The starting design is a 113-residue nanobody that sits against a bacterial EndoU nuclease domain-containing protein from Pseudomonadaceae, using all three CDR loops and part of its framework. All structures and outcomes here are computed predictions, not measurements.

Target sequence: MASLFSPGRGAGSKPSESGAKTTGKDYVDILSPDAKQHILYGDKPGSGGHMWPGQPGKTVFPQSWSADKIVHEVGDIATSPSTKWYAQTGTGGIYTGKGDPAKWVAYEVRDGVRMRVVYQPATGKVITAFPDNAPIPPYKPIK

Starting nanobody: EVQLVESGGGVVQPGGSLRLSCVASRIPFEHHWPAWYRQTPGNQRDWLATILDVIEMIYADSVKGRFTVSRDNAKNTVYLQMNSLRPEDTALYYCRDSYITYWGQGTLVTVSS

Modelled complex:
């Protein structure tokens, strides 16, 4: 099966460098419908997401933040060239040493809310985002 | 419903050892890397240790060389092995999944002479 193809392709790139930047307000290139559902409403009935009023135990965006506002801020953080990314898993590549897709994380403050955005370079997609005030581990910067 | 349950705390003498456990339910554990934190009375929670990868872990300077984090995927459990314990390690210890945002009840470690 692995005949003629080169296996070394696919060096990771930041969302701002991969052409994922979009002028569309729904950020379709980087935020799938499933990711939006997960962030806003949760994955299944009763699980809740991060949009007000949320669920016990989950952080929640302010009540004044609409679904569109949340999607905008997540997308803007993810596509901004100034966003600093860190290796939440792995050592900065698109895969961990075990071969799992790596997760990169960014923290940005928007309108008084410190937001955590998690990006997966292997797919070019944000996988989750939420307000997060927990102490941040000293993750390694992504170059 | 996702739950992280810490256990294994207790009373030990200085220089002693304890192994803490963090058991997750209803999370595919291979997709989450829990981190360990501790909190002393009157202070904010401090970060202690994180698993970044199956081969890479990072530690706060205060515990490096004394504490080791590991995971057992078959048991959906992350461990914090604490050696050479000191009185200043007395605290309530928490694990927290970096993918979800809640805190458990923690497990109390008391190091007293």
């Amino acid at each position: 099966m692995a005949s003629l193809f080169s296996p070394g392709r696919g060096a990771g790139s930041k969302p701002s460098e991969s052409g994922a930047k979009t002028t569309g307000k729904d950020y379709v290139d980087i935020l799938s419908p499933d990711a939006k559902q997960h962030i806003l409403y949760g994955d299944k009935p009763g699980s809740g997401g991060h949009m007000w009023p949320g669920q016990p135990g989950k952080t929640v965006f302010p009540q004044s933040w609409s679904a569109d506002k949340i999607v905008h801020e997540v997308g803007d953080i993810a596509t901004s060239p100034s966003t600093k990314w860190y290796a939440q898993t792995g050592t900065g590549g698109i895969y961990t040493g075990k071969g799992d897709p790596a997760k990169w994380v960014a923290y940005e403050v928007r309108d008084g809310v410190r937001m955590r955005v998690v990006y997966q370079p292997a797919t070019g997609k944000v996988i989750t985002a939420f307000p997060d005030n927990a102490p941040i581990p000293p993750y390694k910067p992504i170059k | 419903e996702v739950q992280l349950v810490e256990s294994g705390g207790g009373v030990v003498q200085p220089g002693g050892s304890l192994r803490l456990s963090c058991v997750a339910s209803r999370i595919p554990f291979e997709h989450h890397w829990p981190a360990w934190y501790r909190q002393t009375p009157g202070n904010q929670r401090d970060w202690l240790a994180t698993i970044l990868d199956v081969i890479e872990m990072i530690y706060a300077d205060s515990v490096k060389g004394r504490f080791t984090v590991s995971r057992d995927n078959a048991k959906n459990t992350v461990y914090l092995q604490m050696n050479s314990l000191r009185p200043e390690d007395t605290a309530l210890y928490y694990c927290r999944d970096s993918y979800i945002t809640y805190w458990g009840q923690g497990t109390l470690v008391t190091v007293s002479s």

Numbering runs sequentially along each chain, not by an antibody scheme. CDR1 touches target Thr89, CDR2 lies along target Gly90 and Lys98, and CDR3 reaches target Thr59, Gln88, Arg116 and Asp132. The binder's framework aromatics Tyr37, Trp47 and Trp103 cover a proline-rich target stretch from Ala134 to Pro138. Each variant mutates the incumbent, the best binder so far.

Problem: Does Thr101Ser, in CDR3, reduce the binder's predicted affinity for the target?

Solution: No, it raises it, and this variant becomes the incumbent. Both residues rest against target Thr59 and Phe130, but threonine hydrogen-bonds to the backbone of Thr59 and serine to its side chain. Binder Val2 also gains contact with target Ser47. Shedding a methyl group may let the hydroxyl settle more comfortably.

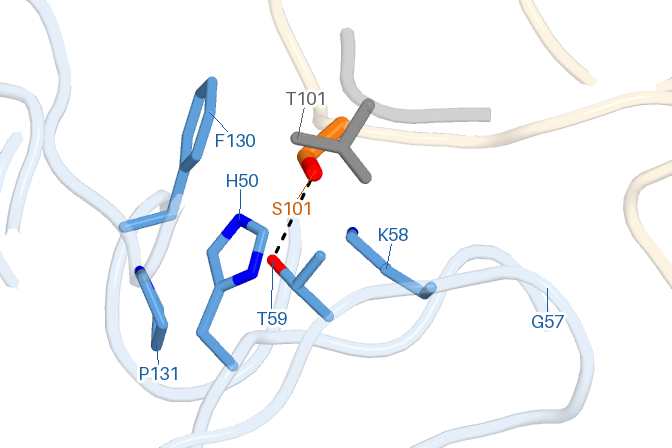
Thr101Ser near target Thr59 and Phe130, with the old side chain gray, the new one orange and target residues blue. In every panel, a dashed line is a polar contact in that particular model; some don't hold up in repeat predictions, and the text doesn't count them.

Problem: Relative to the incumbent, would Asp53Trp in CDR2 be expected to raise or lower binding?

Solution: Lower it, most likely, and by a lot. Aspartate has no steady partner in this incumbent, and the variant cannot be placed reliably on the target, so contacts do not explain the loss. The loop may lack room for an indole.

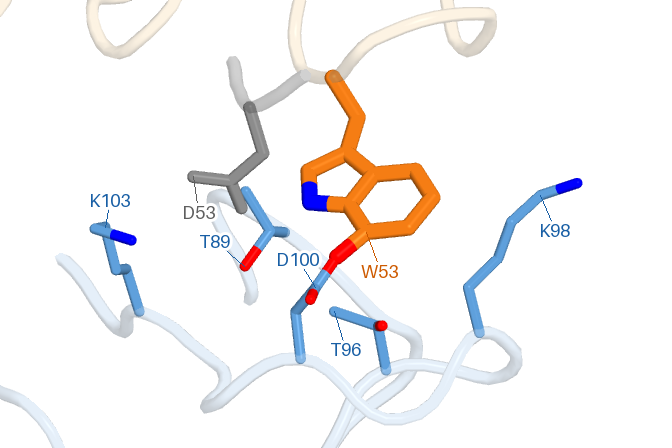
Asp53Trp beside target Thr96, Lys98 and Asp100.

Problem: Does the CDR3 variant Ser98Arg represent an improvement in binding?

Solution: No, a large predicted regression. The serine's backbone hydrogen-bonds to target Arg116, whereas the variant has no dependable binding pose. A long, positive side chain may be hard to accommodate so near another arginine.

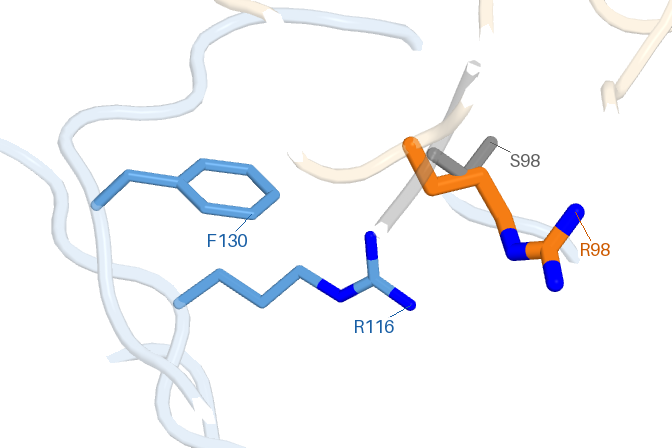
Ser98Arg laid onto the earlier design's pose, with target Arg116 and Phe130.

Problem: Does Ile100Phe, in CDR3, reduce the binder's affinity?

Solution: Yes, it is predicted to. Isoleucine only grazes target His38, His50, Lys58 and Phe130. Phenylalanine presses against target His38, Asp43 and Lys58, but binder Ser101 loses its hydrogen bond to target Thr59. The ring's extra packing seems to come at its neighbour's expense.

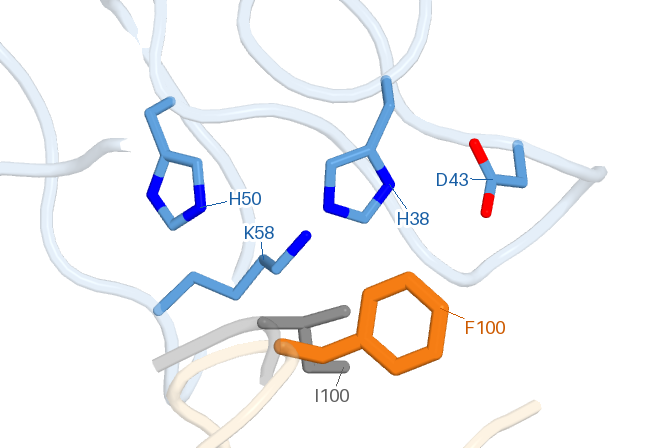
Ile100Phe among target His38, Asp43, His50 and Lys58.

Problem: Would Tyr99Asn in CDR3 be expected to raise or lower binding relative to the incumbent?

Solution: Raise it, most likely, and the mutation is kept alongside Thr101Ser. Tyrosine lies against target His38, Ile127 and Thr128, with a backbone hydrogen bond to the last. Asparagine instead hydrogen-bonds to target Gln88, and the binder shifts. Binder Arg45 now meets target Pro135, binder Asp53 meets target Gly90, and binder Glu56 forms a salt bridge with target Lys140, although the Val2 contact and Ser101 bond acquired earlier by the binder are lost. The smaller residue may allow a better fit overall.

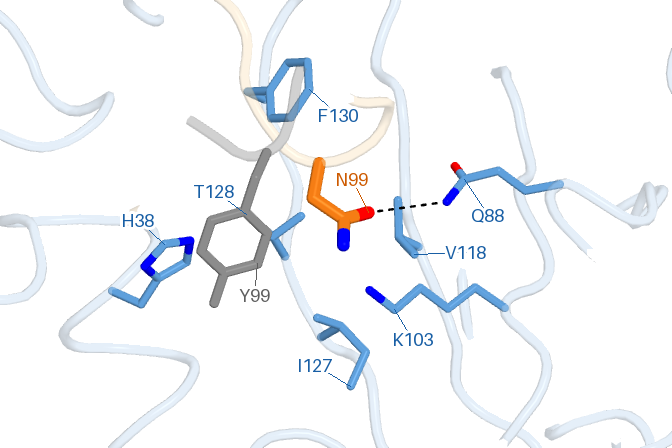
Tyr99Asn with target His38, Gln88, Ile127 and Thr128.

Problem: Is the CDR2 variant Leu52Phe an improvement in binding?

Solution: No, predicted binding falls sharply. Leucine touches target Tyr139 and makes a backbone-to-backbone hydrogen bond with target Gly90. Phenylalanine keeps Tyr139 and reaches target Gln88 and Thr89, but loses that bond. The pose shifts, taking binder Asp53 away from target Gly90 and close to the like-charged target Asp100. The ring probably pushes the loop out of register.

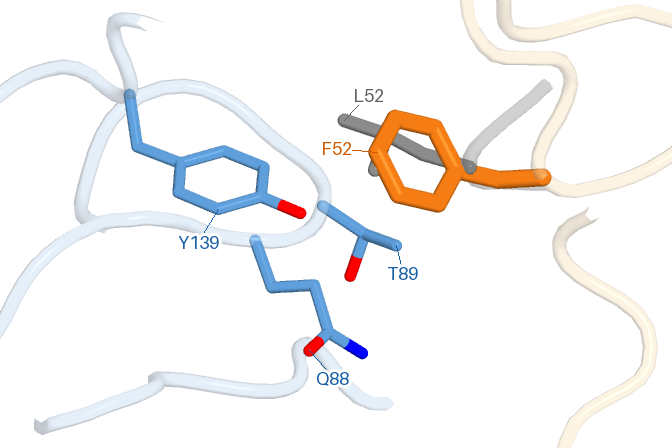
Leu52Phe with target Gln88, Thr89 and Tyr139, the old binder laid onto the new pose.

Problem: Does Arg96Ser, in CDR3, reduce affinity for the target?

Solution: Yes, the predicted reduction is large. Arginine forms a salt bridge with target Asp132 despite lying near the positive target Arg116. With serine, no convincing complex emerges, suggesting that arginine contributes more than the nearby repulsion costs.

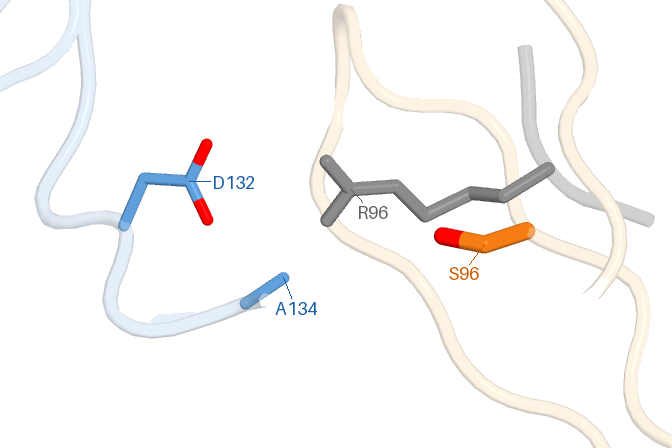
Arg96Ser opposite target Asp132 and Ala134.

Problem: Relative to the incumbent, should the CDR3 reversion Ser101Thr raise or lower binding?

Solution: Lower it considerably, by prediction. Serine now hydrogen-bonds to the backbone of target Thr59 and contacts Thr59 and Phe130. Threonine still touches Thr59 but loses Phe130, and bonds through its backbone to target Gly57 instead. The binder's Arg45 and Asp53 also let go of target Pro135 and Gly90, respectively. One methyl group appears to affect distant parts of the interface.

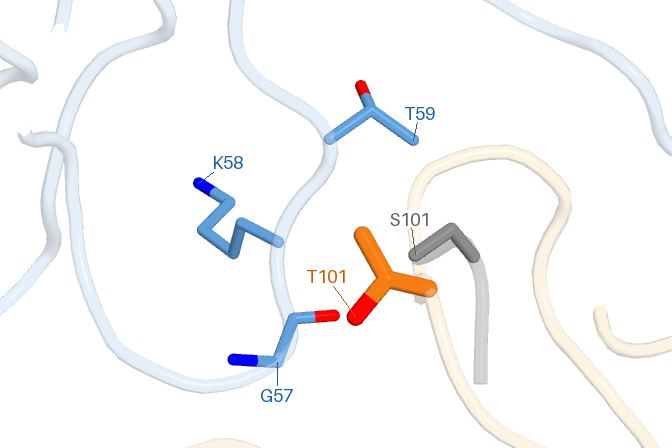
Ser101Thr with target Gly57, Lys58 and Thr59, the old binder laid onto the new pose.

Problem: Does the CDR2 variant Val54Ile represent an improvement in binding?

Solution: No; predicted binding is neither better nor worse, so valine stays. Either residue leans on target Lys98, and the extra carbon finds no new partner. Binder Ser101 regains its bond to the side chain of target Thr59, without evident benefit.

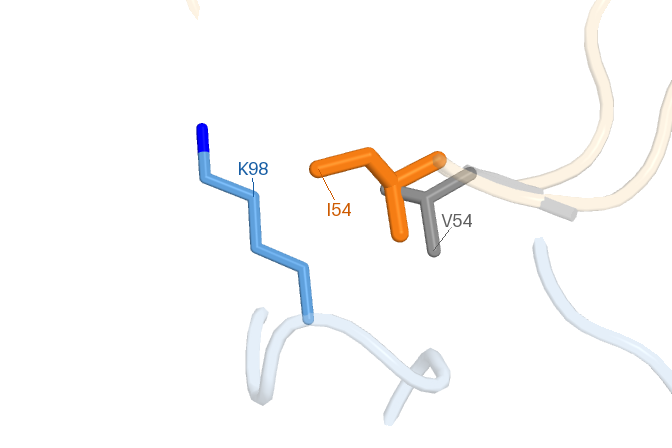
Val54Ile next to target Lys98.

Problem: With Asn99 now beside it in the binder, does Ser98Arg reduce affinity?

Solution: Yes, computed affinity again drops steeply. Serine touches target Gln88 and hydrogen-bonds to its side chain, while arginine bonds to its backbone. The backbone bond to target Arg116 survives, but binder Asp53 loses contact with target Gly90. Poor results in both backgrounds suggest that arginine's bulk or charge is unsuitable here.

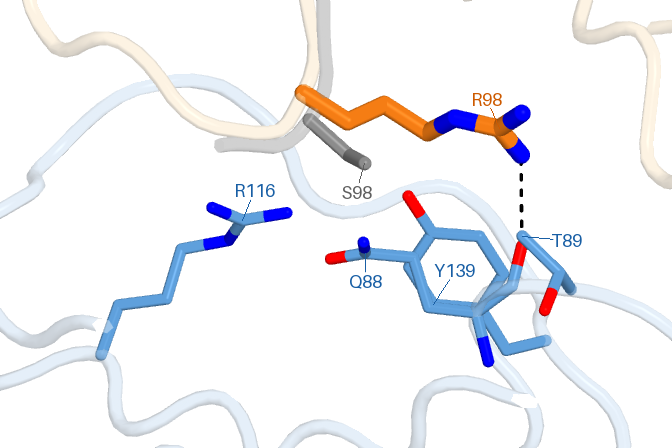
Ser98Arg among target Gln88, Thr89, Arg116 and Tyr139.

Problem: Would Arg96Phe in CDR3 be expected to raise or lower binding?

Solution: Lower it, most likely by a wide margin. Phenylalanine cannot replace the salt bridge to target Asp132, and the variant's placement is uncertain. Since neither a small polar residue nor a large hydrophobic one serves, the positive charge probably matters.

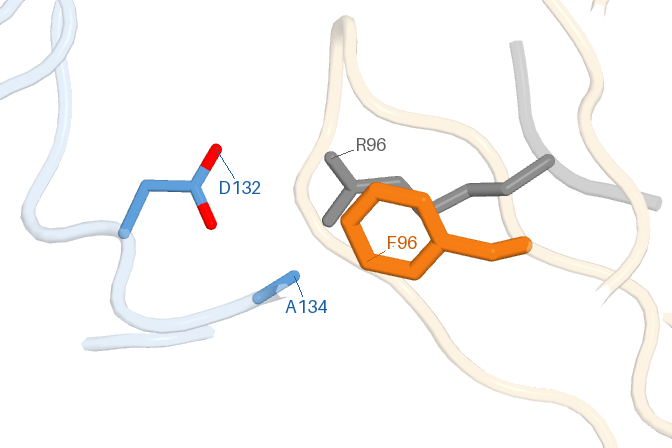
Arg96Phe near target Asp132 and Ala134.

Problem: Does the CDR2 variant Leu52Tyr improve on the incumbent's binding?

Solution: No, it is a predicted regression. Tyrosine hydrogen-bonds to target Tyr139 and the backbone of target Gln88, but the binder adopts a different pose without leucine's backbone bond to target Gly90. Both aromatic replacements lose that bond, which suggests that leucine's shape supports it.

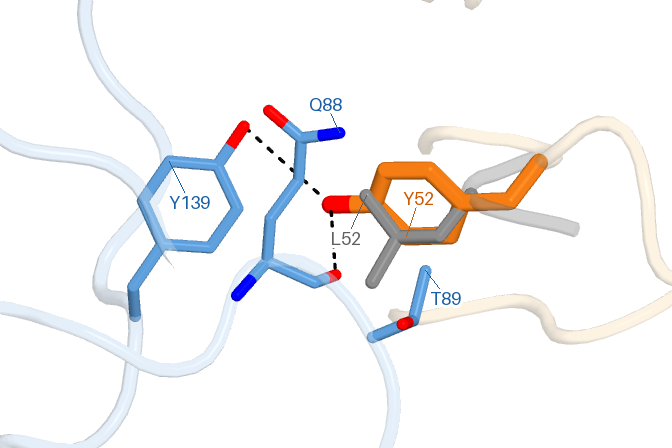
Leu52Tyr with target Gln88, Thr89 and Tyr139, the old binder laid onto the new pose.

Problem: Does Val54Glu, in CDR2, reduce the binder's affinity?

Solution: No, it leaves predicted affinity about as is, and the incumbent stands. Glutamate keeps the contact with target Lys98 and adds a salt bridge to it, while binder Ser101 bonds to the side chain of target Thr59. The cost of drawing charged groups out of water may offset their attraction.

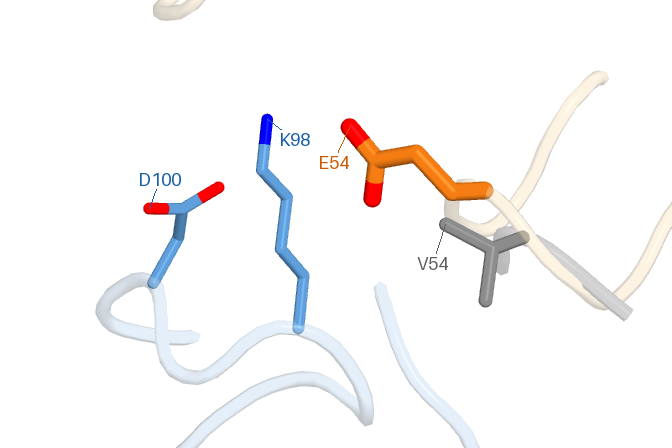
Val54Glu beside target Lys98 and Asp100.

Problem: Relative to the incumbent, would Ile58Arg in CDR2 be expected to raise or lower binding?

Solution: Lower it, most likely. Isoleucine makes a nonpolar contact with target Pro138. Arginine trades this for a hydrogen bond to the proline's backbone and lies against target Lys140, another positive charge. Binder Glu1 also approaches target Asp43. Repulsion and lost proline packing plausibly outweigh the new bond.

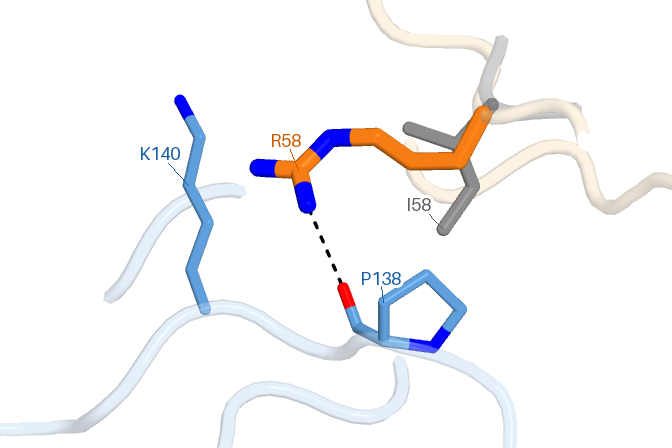
Ile58Arg with target Pro138 and Lys140.

Problem: Does the CDR2 variant Asp53Tyr represent an improvement in binding?

Solution: No, modelled binding is much worse. Aspartate now nestles against target Gly90 and Thr96 and hydrogen-bonds to the backbone of target Gly97. Tyrosine, like tryptophan before it, yields no trustworthy pose. Added bulk, lost charge or both could be responsible.

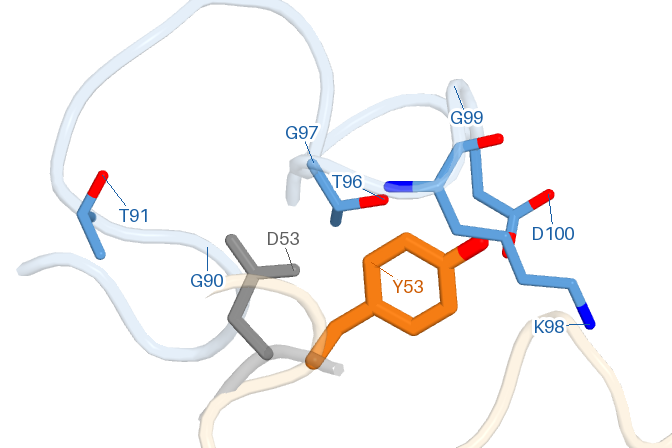
Asp53Tyr laid onto the earlier design's pose, with target Gly90, Thr96 and Gly97.

Problem: Does His32Asp, in CDR1, reduce the binder's affinity?

Solution: No, it raises predicted affinity, and the variant becomes the incumbent. Histidine has no consistent partner, whereas aspartate forms a salt bridge with target Lys103, hydrogen-bonds to target Gln88 and touches target Thr89. Binder Trp33 gives up its own contact with that threonine, and binder Ser101 recovers its bond to the side chain of target Thr59. The short carboxylate appears well matched to this polar, lysine-bearing patch.

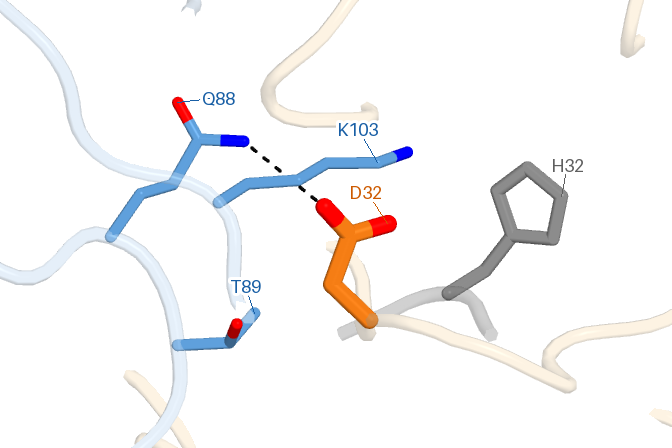
His32Asp among target Gln88, Thr89 and Lys103.

The best design combines His32Asp, Tyr99Asn and Thr101Ser, and is predicted to bind far better than the starting nanobody, with a confidently modelled interface.

Final sequence: EVQLVESGGGVVQPGGSLRLSCVASRIPFEHDWPAWYRQTPGNQRDWLATILDVIEMIYADSVKGRFTVSRDNAKNTVYLQMNSLRPEDTALYYCRDSNISYWGQGTLVTVSS

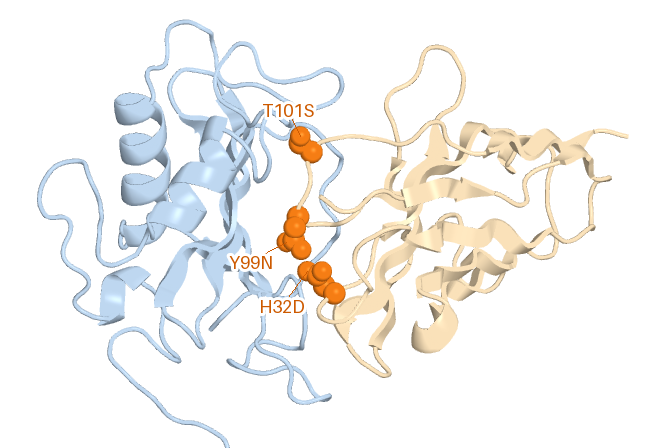
The whole final complex, with the target pale blue, the binder pale orange and side chains that differ from the start as orange spheres.

Against this target, the predictions favor compact polar side chains at several binder positions: Asp32 facing target Lys103, Ser98 and Asn99 joining it around target Gln88, and Ser101 against target Thr59 and Phe130. They also favor keeping binder Arg96 opposite target Asp132, binder Leu52 and Asp53 along the target loop containing Gly90, and nonpolar binder Ile58 on target Pro138. The framework aromatics still cover the proline-rich stretch, though no variant tests them, and binder position 54 accepts valine, isoleucine or glutamate about equally.

The predictions disfavor aromatic rings at binder positions 52, 53, 96 and 100, and arginine at 58 or 98, where the target already presents positive charge. New contacts are best judged by what they displace, since extra bulk here tends to cost existing hydrogen bonds or the pose itself.